# Side-chain replacements in a minibinder against a putative Mip protein

The binder covers a largely helical surface on a putative Mip protein from Actinomycetes. Small and nonpolar residues make up much of this patch, with loops and some polar side chains around its edges. The binder itself has 77 residues arranged in four helices.

Target sequence: MSAVAERISIAMEMVQGCERCLQSHIDAARGLRIGEDEIELARHGTSSGPRYAAMIAYGLQVYREPTIISDEQIEALRSHGFSDREIADVDGLVAPNVLTGGFNLVAGLQSDPGHVA

Starting binder sequence: MSELQRRIRRMVREFAREQGDEAFQRVMANMGRRLLADPELLARLARLFREAQRDPAKRDPLVELMAEMFRAAARMQ

Folding the sequences together gives this model.
């Protein structure tokens, strides 16, 4: 689950516009040995495999329109082999990403974007 | 930046200074758990965030919701 979780987070940070958050998730993806081609696809909200591409698209939809997710969309994820636990974990990923982005915008509490590893 | 946002920013920064980073992280975790348990609240937060990004004049509703969530989470300590 961690590999698809970081890809979803990369896709979301592209939409949210938090450069520091984005770089942190890219670094985490590299630590999981996710290849650079896949990281670039995640920046664009997709993946080379249809299973991961479906879950990334789901995560972005939860971000944009969480209240209109249909039973058919959930069944489509199951048909790609995702468990109900894995689907719920994606829902749980979206909330922290929105919260962190909101606090950076509202309160400015994180470290300098110029911090590099 | 609005007077509301300035006041909330001060409140959050004072909390982090006085209570320390671990206390701040616990408050953030409590806020995250609340969102996980309440899809309607998550939807409202995400919508307000998108509106605030499109139009800075619509930032105060986002600030108000985040402040309420922060204060509630801080009281759980």
């Amino acid at each position: 689950m961690s590999a698809v979780a970081e890809r979803i987070s990369i896709a979301m940070e592209m939409v949210q516009g938090c450069e520091r958050c984005l770089q942190s998730h890219i670094d985490a993806a590299r630590g999981l040995r996710i290849g650079e081609d896949e990281i670039e696809l995640a920046r664009h909200g997709t993946s080379s495999g249809p299973r991961y591409a479906a879950m990334i698209a789901y995560g972005l939809q939860v971000y944009r329109e969480p209240t209109i997710i249909s039973d058919e969309q959930i069944e489509a994820l199951r048909s790609h082999g995702f468990s109900d636990r894995e689907i719920a974990d994606v829902d749980g990923l979206v909330a922290p990403n929105v919260l962190t982005g909101g606090f950076n915008l509202v309160a400015g509490l994180q470290s300098d974007p110029g911090h590099v590893a | 930046m609005s007077e509301l946002q300035r006041r909330i920013r001060r409140m959050v920064r004072e909390f982090a200074r006085e209570q320390g980073d671990e206390a701040f992280q616990r408050v953030m975790a409590n806020m995250g758990r609340r969102l996980l348990a309440d899809p309607e609240l998550l939807a409202r937060l995400a919508r307000l965030f998108r509106e605030a990004q499109r139009d800075p004049a619509k930032r105060d509703p986002l600030v108000e919701l985040m402040a309420e969530m922060f204060r509630a989470a801080a009281r759980m300590q």

Every structure and outcome here comes from computational prediction, and none from a laboratory measurement. Each candidate is made from, and compared with, the best design so far, called the parent.

## Helices 1 and 2 around target Leu99, Phe103 and Leu109

Once M31F is introduced, the predicted interaction with the target weakens. In the parent, Met31 on binder helix 2 lies against target Leu99 and Phe103. The candidate cannot be placed reliably on the target, so its contacts are unknown. Both side chains are hydrophobic, which suggests a problem of shape: a flexible methionine may fit where a rigid ring does not. The starting design remains the parent.

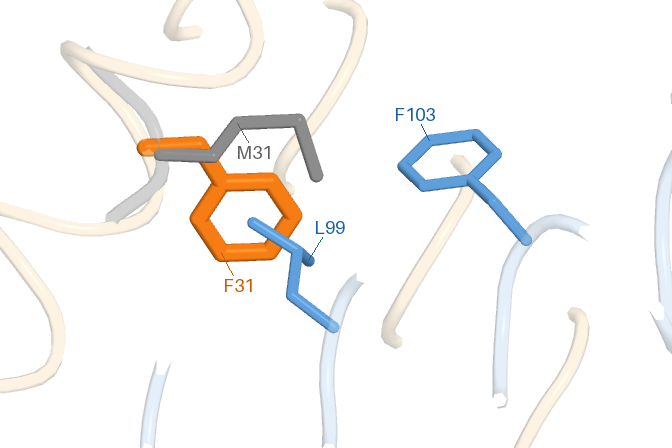
M31F beside target Leu99 and Phe103, with the candidate laid onto the parent's pose, the old side chain gray, the new one orange and target residues blue. These views use one predicted model apiece and draw its polar contacts as dashes; the text follows the consensus of the predictions, so the two can differ.

The A16R mutant is predicted to bind more avidly than the parent. Ala16, on binder helix 1, has no consistent contact with the target, whereas the longer arginine just reaches target Leu109. Elsewhere, binder Ala46 now meets target Val98, and binder Met66 meets target Leu99. The arginine's own contact seems too light to explain the gain, which may reflect a small shift in how the binder sits. A16R is carried forward.

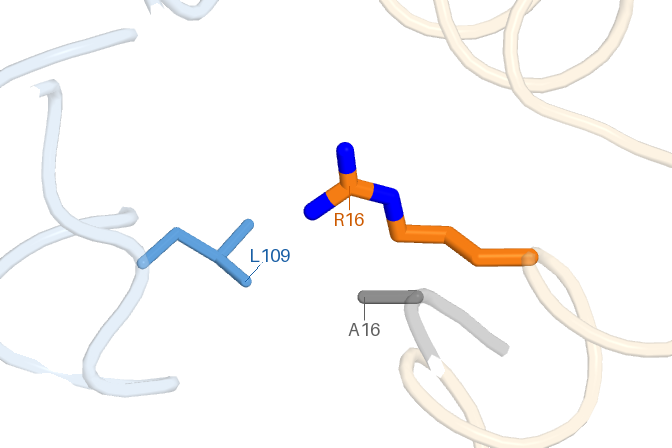
The A16R replacement, shown with target Leu109.

With F24V/Q25M in place, the binder is expected to underperform the parent. Both replacements are on binder helix 2. Phe24 rests on target Leu109, a contact the shorter valine does not keep, while position 25 has no lasting contact as either glutamine or methionine. Binder Arg59 picks up target Leu105. Losing the ring is a plausible cause of the decline, but the two replacements come together and neither can be assigned the effect. Both are dropped.

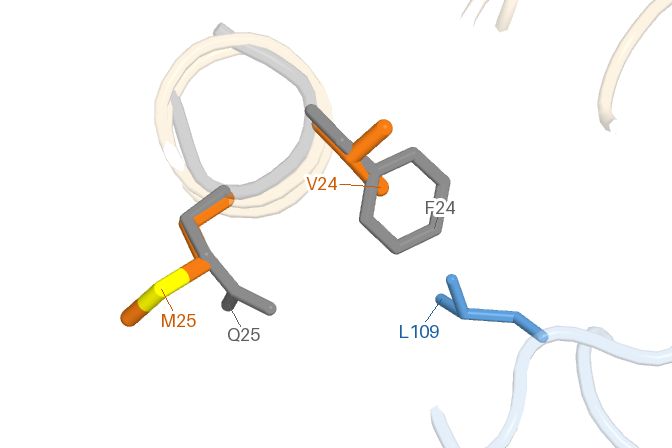
F24V/Q25M and target Leu109, with the parent laid onto the candidate's pose.

## Helices 3 and 4 along the target's nonpolar face

Once F70I is introduced, the modelled interaction weakens sharply. Phe70, on binder helix 4, sits against target Phe103 in the parent, and the candidate has no dependable bound arrangement. Isoleucine is still hydrophobic, but it is smaller and lacks a flat aromatic face. The size of the loss suggests that the contact between the two rings matters, and Phe70 stays.

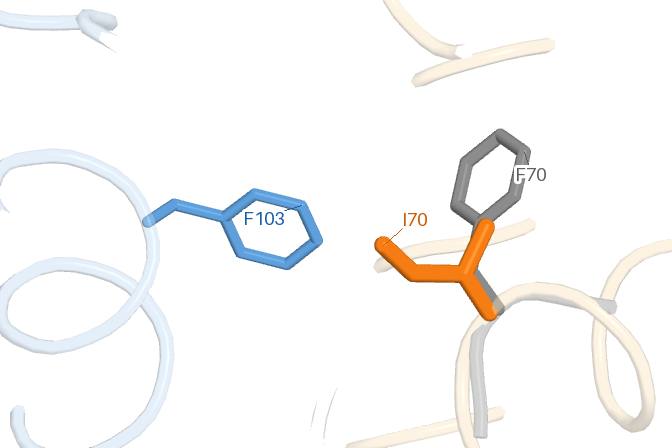
The F70I replacement, shown with target Phe103.

The L62V mutant is expected to bind less avidly than the parent. Leu62 of binder helix 4 presses against target Val106, which valine, one carbon shorter, only grazes. Binder Phe24 also loses target Leu109, and binder Ala46 loses target Val98. Leucine's reach appears to help seat the binder beyond this one spot, and the replacement is not kept.

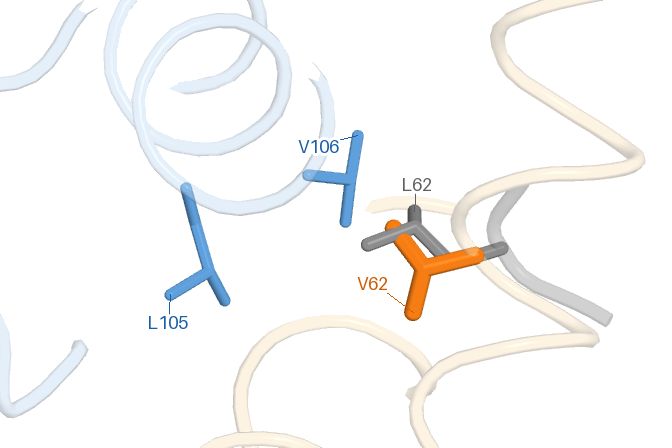
L62V alongside target Leu105 and Val106.

With L42V in place, predicted binding falls far below the parent's. Leu42, on binder helix 3, spans target Pro66 in a loop and target Ala95 and Val98 in a helix. No trustworthy complex emerges with valine. It is probably too short to bridge these residues, and its branching next to the backbone is also less favorable in a helix. Leu42 is retained.

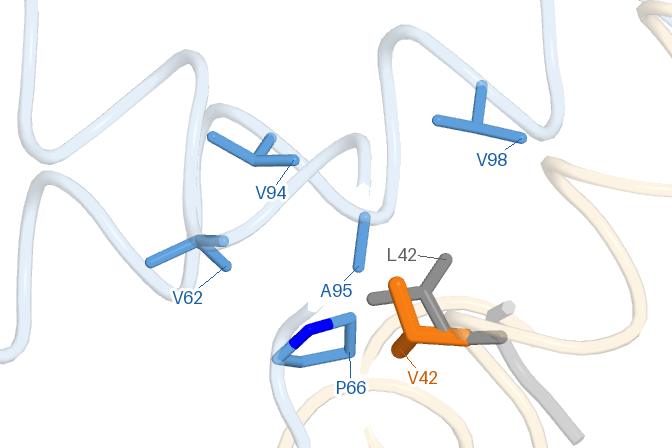
L42V among target Val62, Pro66, Val94, Ala95 and Val98.

## Helices 1 and 2 toward the target's C-terminal end

Once L35R is introduced, the computed interaction becomes much weaker. Leu35 of binder helix 2 covers target Ala95 and Leu99, and the candidate's position on the target is uncertain. These nonpolar target side chains offer nothing to offset a buried charge, so the likely cost is pulling arginine out of water while giving up a good hydrophobic fit. The parent is unchanged.

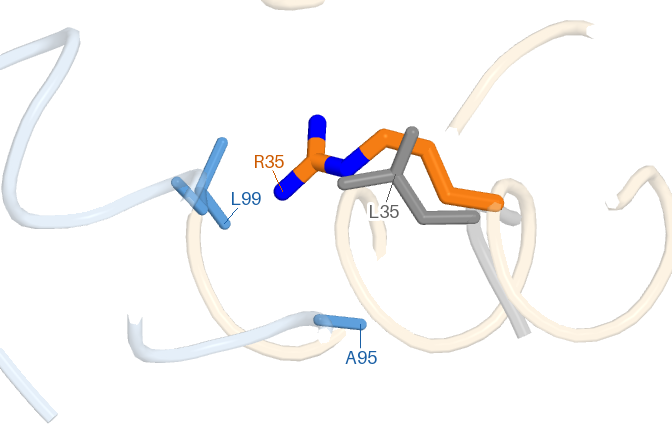
L35R near target Ala95 and Leu99, with the candidate laid onto the parent's pose.

The V12S mutant is predicted to bind far less avidly than the parent. Val12, on binder helix 1, makes a nonpolar contact with target Leu109. The serine candidate yields no reliable placement from which to read contacts. A smaller, polar side chain would plausibly leave a gap and put a hydroxyl in oily surroundings. Val12 stays.

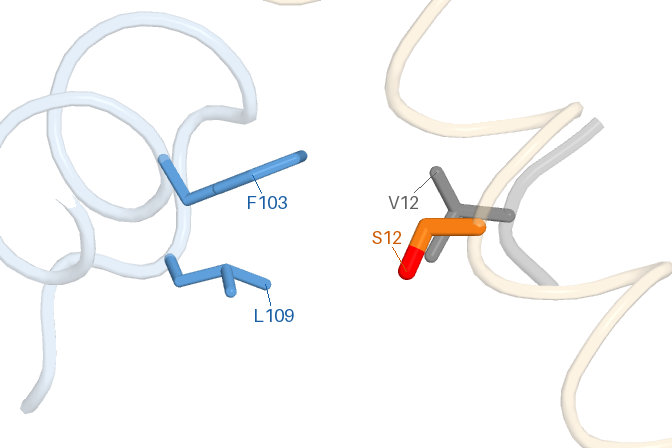
The V12S replacement, shown with target Phe103 and Leu109.

With R9A in place, the binder roughly matches the parent in predicted binding. Arg9 of binder helix 1 lies against target Ala107 and hydrogen-bonds to its backbone, and alanine keeps the contact without the bond. Binder Met28 and Met66 also lose target Leu99, and binder Ala46 loses target Val98. The hydrogen bond seems to add little, perhaps because water can replace it, though the contacts do not explain why the other losses are tolerated. The parent keeps Arg9.

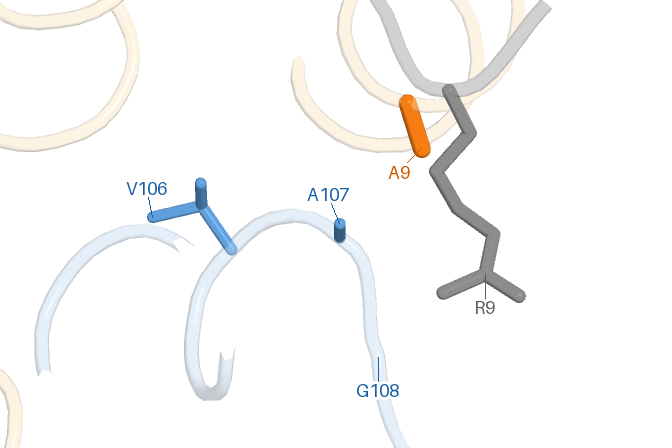
R9A next to target Val106, Ala107 and Gly108.

Once Q25L is introduced, the predicted interaction persists essentially unaltered. Neither glutamine nor leucine at this position on binder helix 2 engages the target consistently. Extra hydrophobic surface presumably earns nothing when it has no partner to be buried against. Q25L is not carried forward.

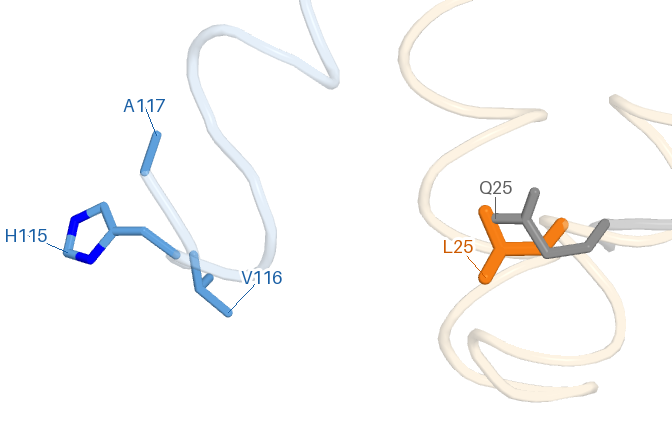
The Q25L replacement, shown with target His115, Val116 and Ala117.

## Helices 3 and 4 at target Pro66 and Val106

The V63L mutant is expected to bind less avidly than the parent. Val63, on binder helix 4, touches target Val106, and the leucine candidate cannot be positioned with confidence. The longer side chain may crowd this spot. Taken with L62V, the result shows that neighboring binder positions facing the same target residue can prefer different sizes. Val63 is retained.

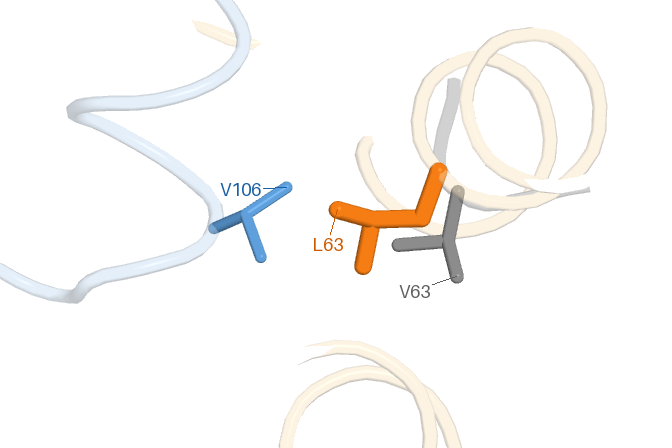
V63L beside target Val106.

With A43Y/M66W in place, the binder is predicted to underperform the parent by a wide margin. Ala43 of binder helix 3 sits against target Pro66, while Met66 of helix 4 lies across target Leu99, Gly102, Phe103 and Val106. The candidate's binding geometry is unresolved. Each replacement puts a large ring where a smaller side chain already meets the target, so either or both could hold the surfaces apart. Neither is kept.

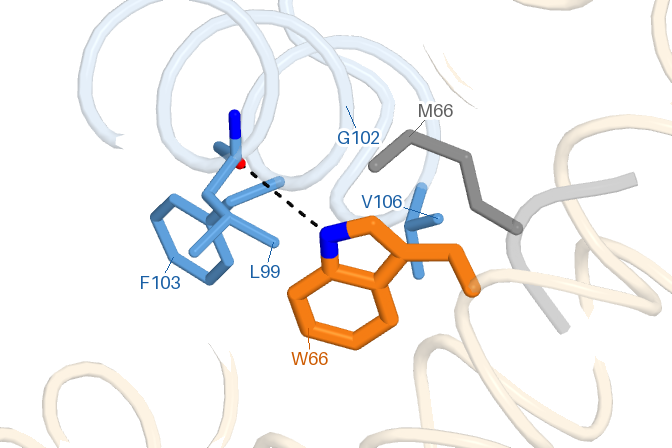
M66W among target Leu99, Gly102, Phe103 and Val106.

## Helix 3 near target Gln16

Once Q53H is introduced, the modelled interaction weakens. Gln53, on binder helix 3, hydrogen-bonds to the backbone of target Gln16. Histidine bonds instead to the backbone of target Gly17 and leans on target Cys18, while binder Arg50 gains contact with target Gln16. Added contacts therefore need not mean a better design. The ring may suit this edge less well, but the contacts leave the reason unclear, and Q53H is dropped.

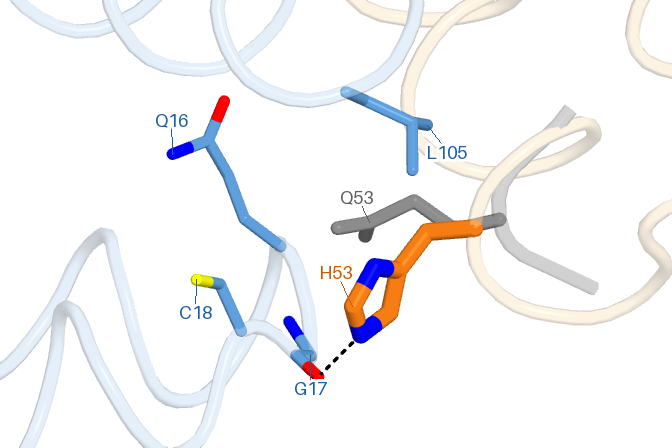
Q53H with target Gln16, Gly17, Cys18 and Leu105.

The Q53T mutant is predicted to bind about as well as the parent. Like the glutamine it replaces, binder Thr53 forms a hydrogen bond with target Gln16. One reading that fits all three side chains tried here is that length can vary as long as the polar link stays with that target residue. With no clear gain, the parent keeps Gln53.

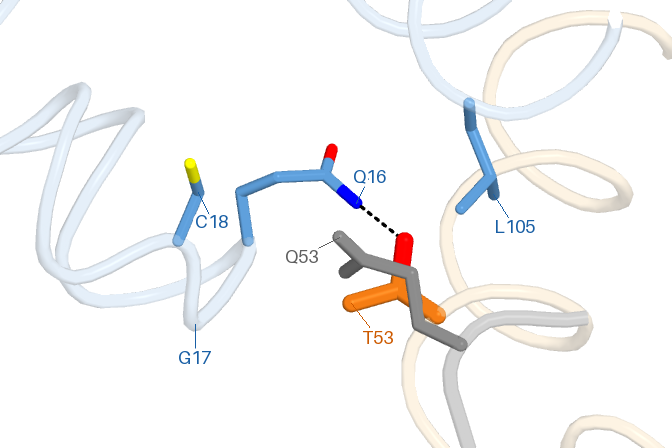
Q53T with target Gln16, Gly17, Cys18 and Leu105.

With F49I in place, the binder is expected to outperform the parent. Phe49 of binder helix 3 contacts target Gln16, Gly101, Gly102 and Leu105, whereas isoleucine contacts target Gln16, Val98 and Gly102. Binder Arg50 now reaches target Val15 and binder Arg59 reaches target Leu105, although binder Met66 loses target Leu99. The glycines leave a shallow hollow on the target helix, and a compact branched side chain may settle into it better than a broad ring. This candidate becomes the parent.

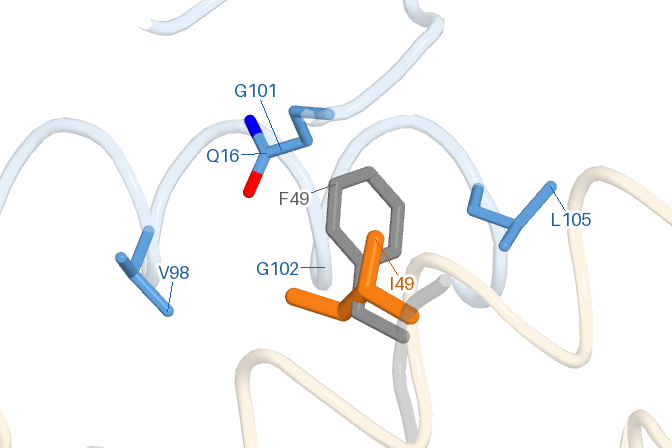
F49I among target Gln16, Val98, Gly101, Gly102 and Leu105.

Once I49P is introduced, the predicted interaction weakens greatly. Binder Ile49 fits against target Gln16, Val98 and Gly102, and with proline there is no credible model of the complex. Proline lacks the backbone amide hydrogen used in helical hydrogen bonding, so it probably distorts binder helix 3 as well as filling the hollow poorly. Ile49 stays.

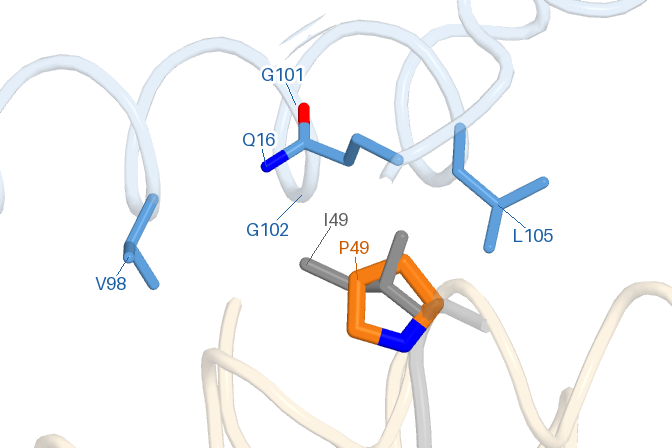
I49P among target Gln16, Val98, Gly101, Gly102 and Leu105.

## Around target Gly102, Phe103 and Val106

The I8F/D21E mutant is predicted to bind more avidly than the parent. Ile8, on binder helix 1, only brushes target Val106, while phenylalanine rests against both target Phe103 and Val106. Position 21 on binder helix 2 has no stable target contact as either acid. Elsewhere, binder Leu36 gains target Asp91, while target Leu105 loses its contact with binder Arg59 and its backbone hydrogen bond with binder Gln5. Fuller packing by the ring is a reasonable explanation, but neither replacement is tested alone. Both are carried forward.

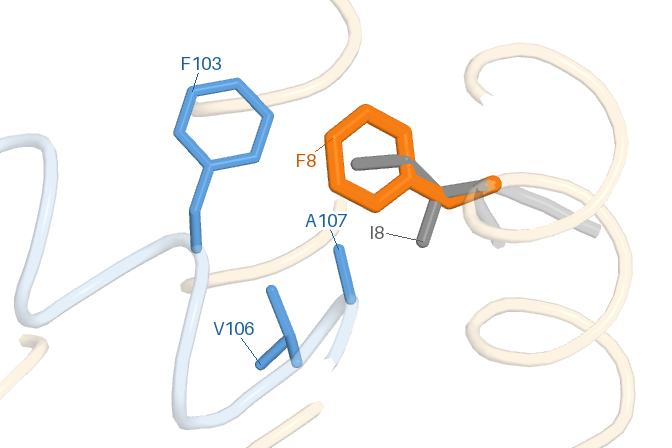
I8F next to target Phe103, Val106 and Ala107.

With I49M/M66Y in place, computed binding falls far short of the parent's. On binder helix 3, Met49 touches the same target residues as Ile49 does in this parent: Gln16, Val98, Gly101 and Gly102. On binder helix 4, Met66 contacts target Gly102 and Phe103. Tyrosine keeps these, adds target Leu99 and Val106, and hydrogen-bonds to the backbone of target Val98, Leu99 and Phe103.

The surrounding interface also shifts. Binder Phe24, Met28 and Leu42 gain target Phe103, Leu99 and Ala95, respectively, while binder Met31, Leu35 and Leu36 lose target Phe103, Ala95 and Asp91. The tyrosine may act as a wedge, and bonds to an already hydrogen-bonded helical backbone may be worth little, but a cost from I49M cannot be excluded. The pair is dropped.

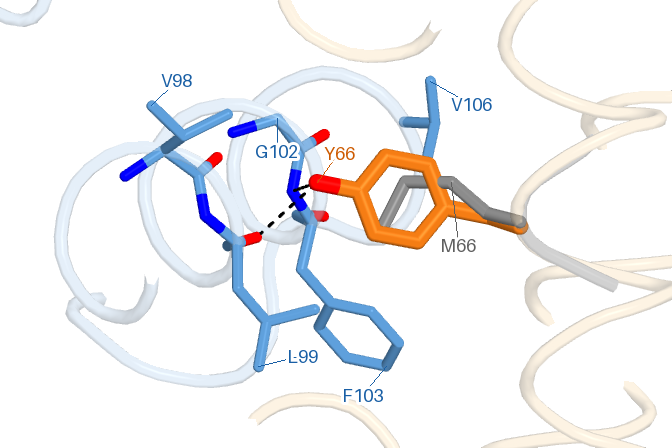
M66Y among target Val98, Leu99, Gly102, Phe103 and Val106.

## The whole interface

The best design of the series carries I8F/A16R/D21E/F49I. It is predicted to bind far better than the starting design, and its interface is modelled with confidence.

Final binder sequence: MSELQRRFRRMVREFRREQGEEAFQRVMANMGRRLLADPELLARLARLIREAQRDPAKRDPLVELMAEMFRAAARMQ

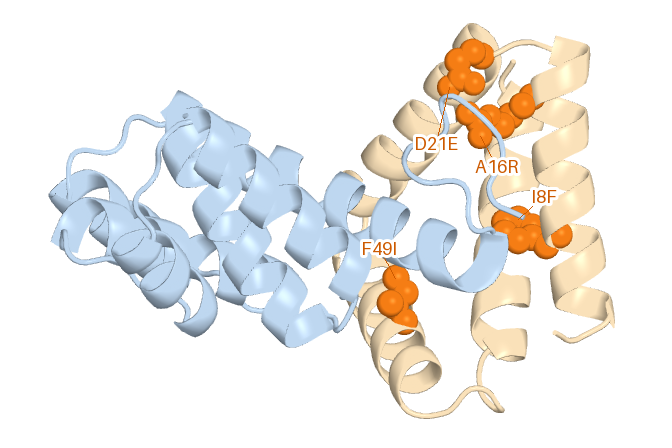
The final complex, with the target pale blue, the binder pale orange and the side chains that differ from the start as orange spheres.

The predictions favor closely fitted hydrophobic side chains along the target helix from Ala95 to Val106. Target Phe103 is surrounded by binder Phe8, Val12, Met28, Met31, Met66 and Phe70. Within this group, the preferred choices are a ring at position 70, a small nonpolar residue at 12 and a flexible methionine at 31, while the support for Phe8 comes only in combination with D21E. Elsewhere on the binder, leucine suits positions 35, 42 and 62, valine suits 63, and isoleucine is the best residue tried at 49, opposite the target's glycines.

At the edges, the predictions prefer arginine to alanine at binder position 16, and glutamine or threonine to histidine at 53. Binder positions 9 and 25 tolerate the single replacements tried. The changes to avoid are putting a charge or hydroxyl into the nonpolar contacts, shortening the leucines that reach the target, and placing proline within helix 3. Large rings at binder position 66 also look unfavorable, although both come paired with another replacement.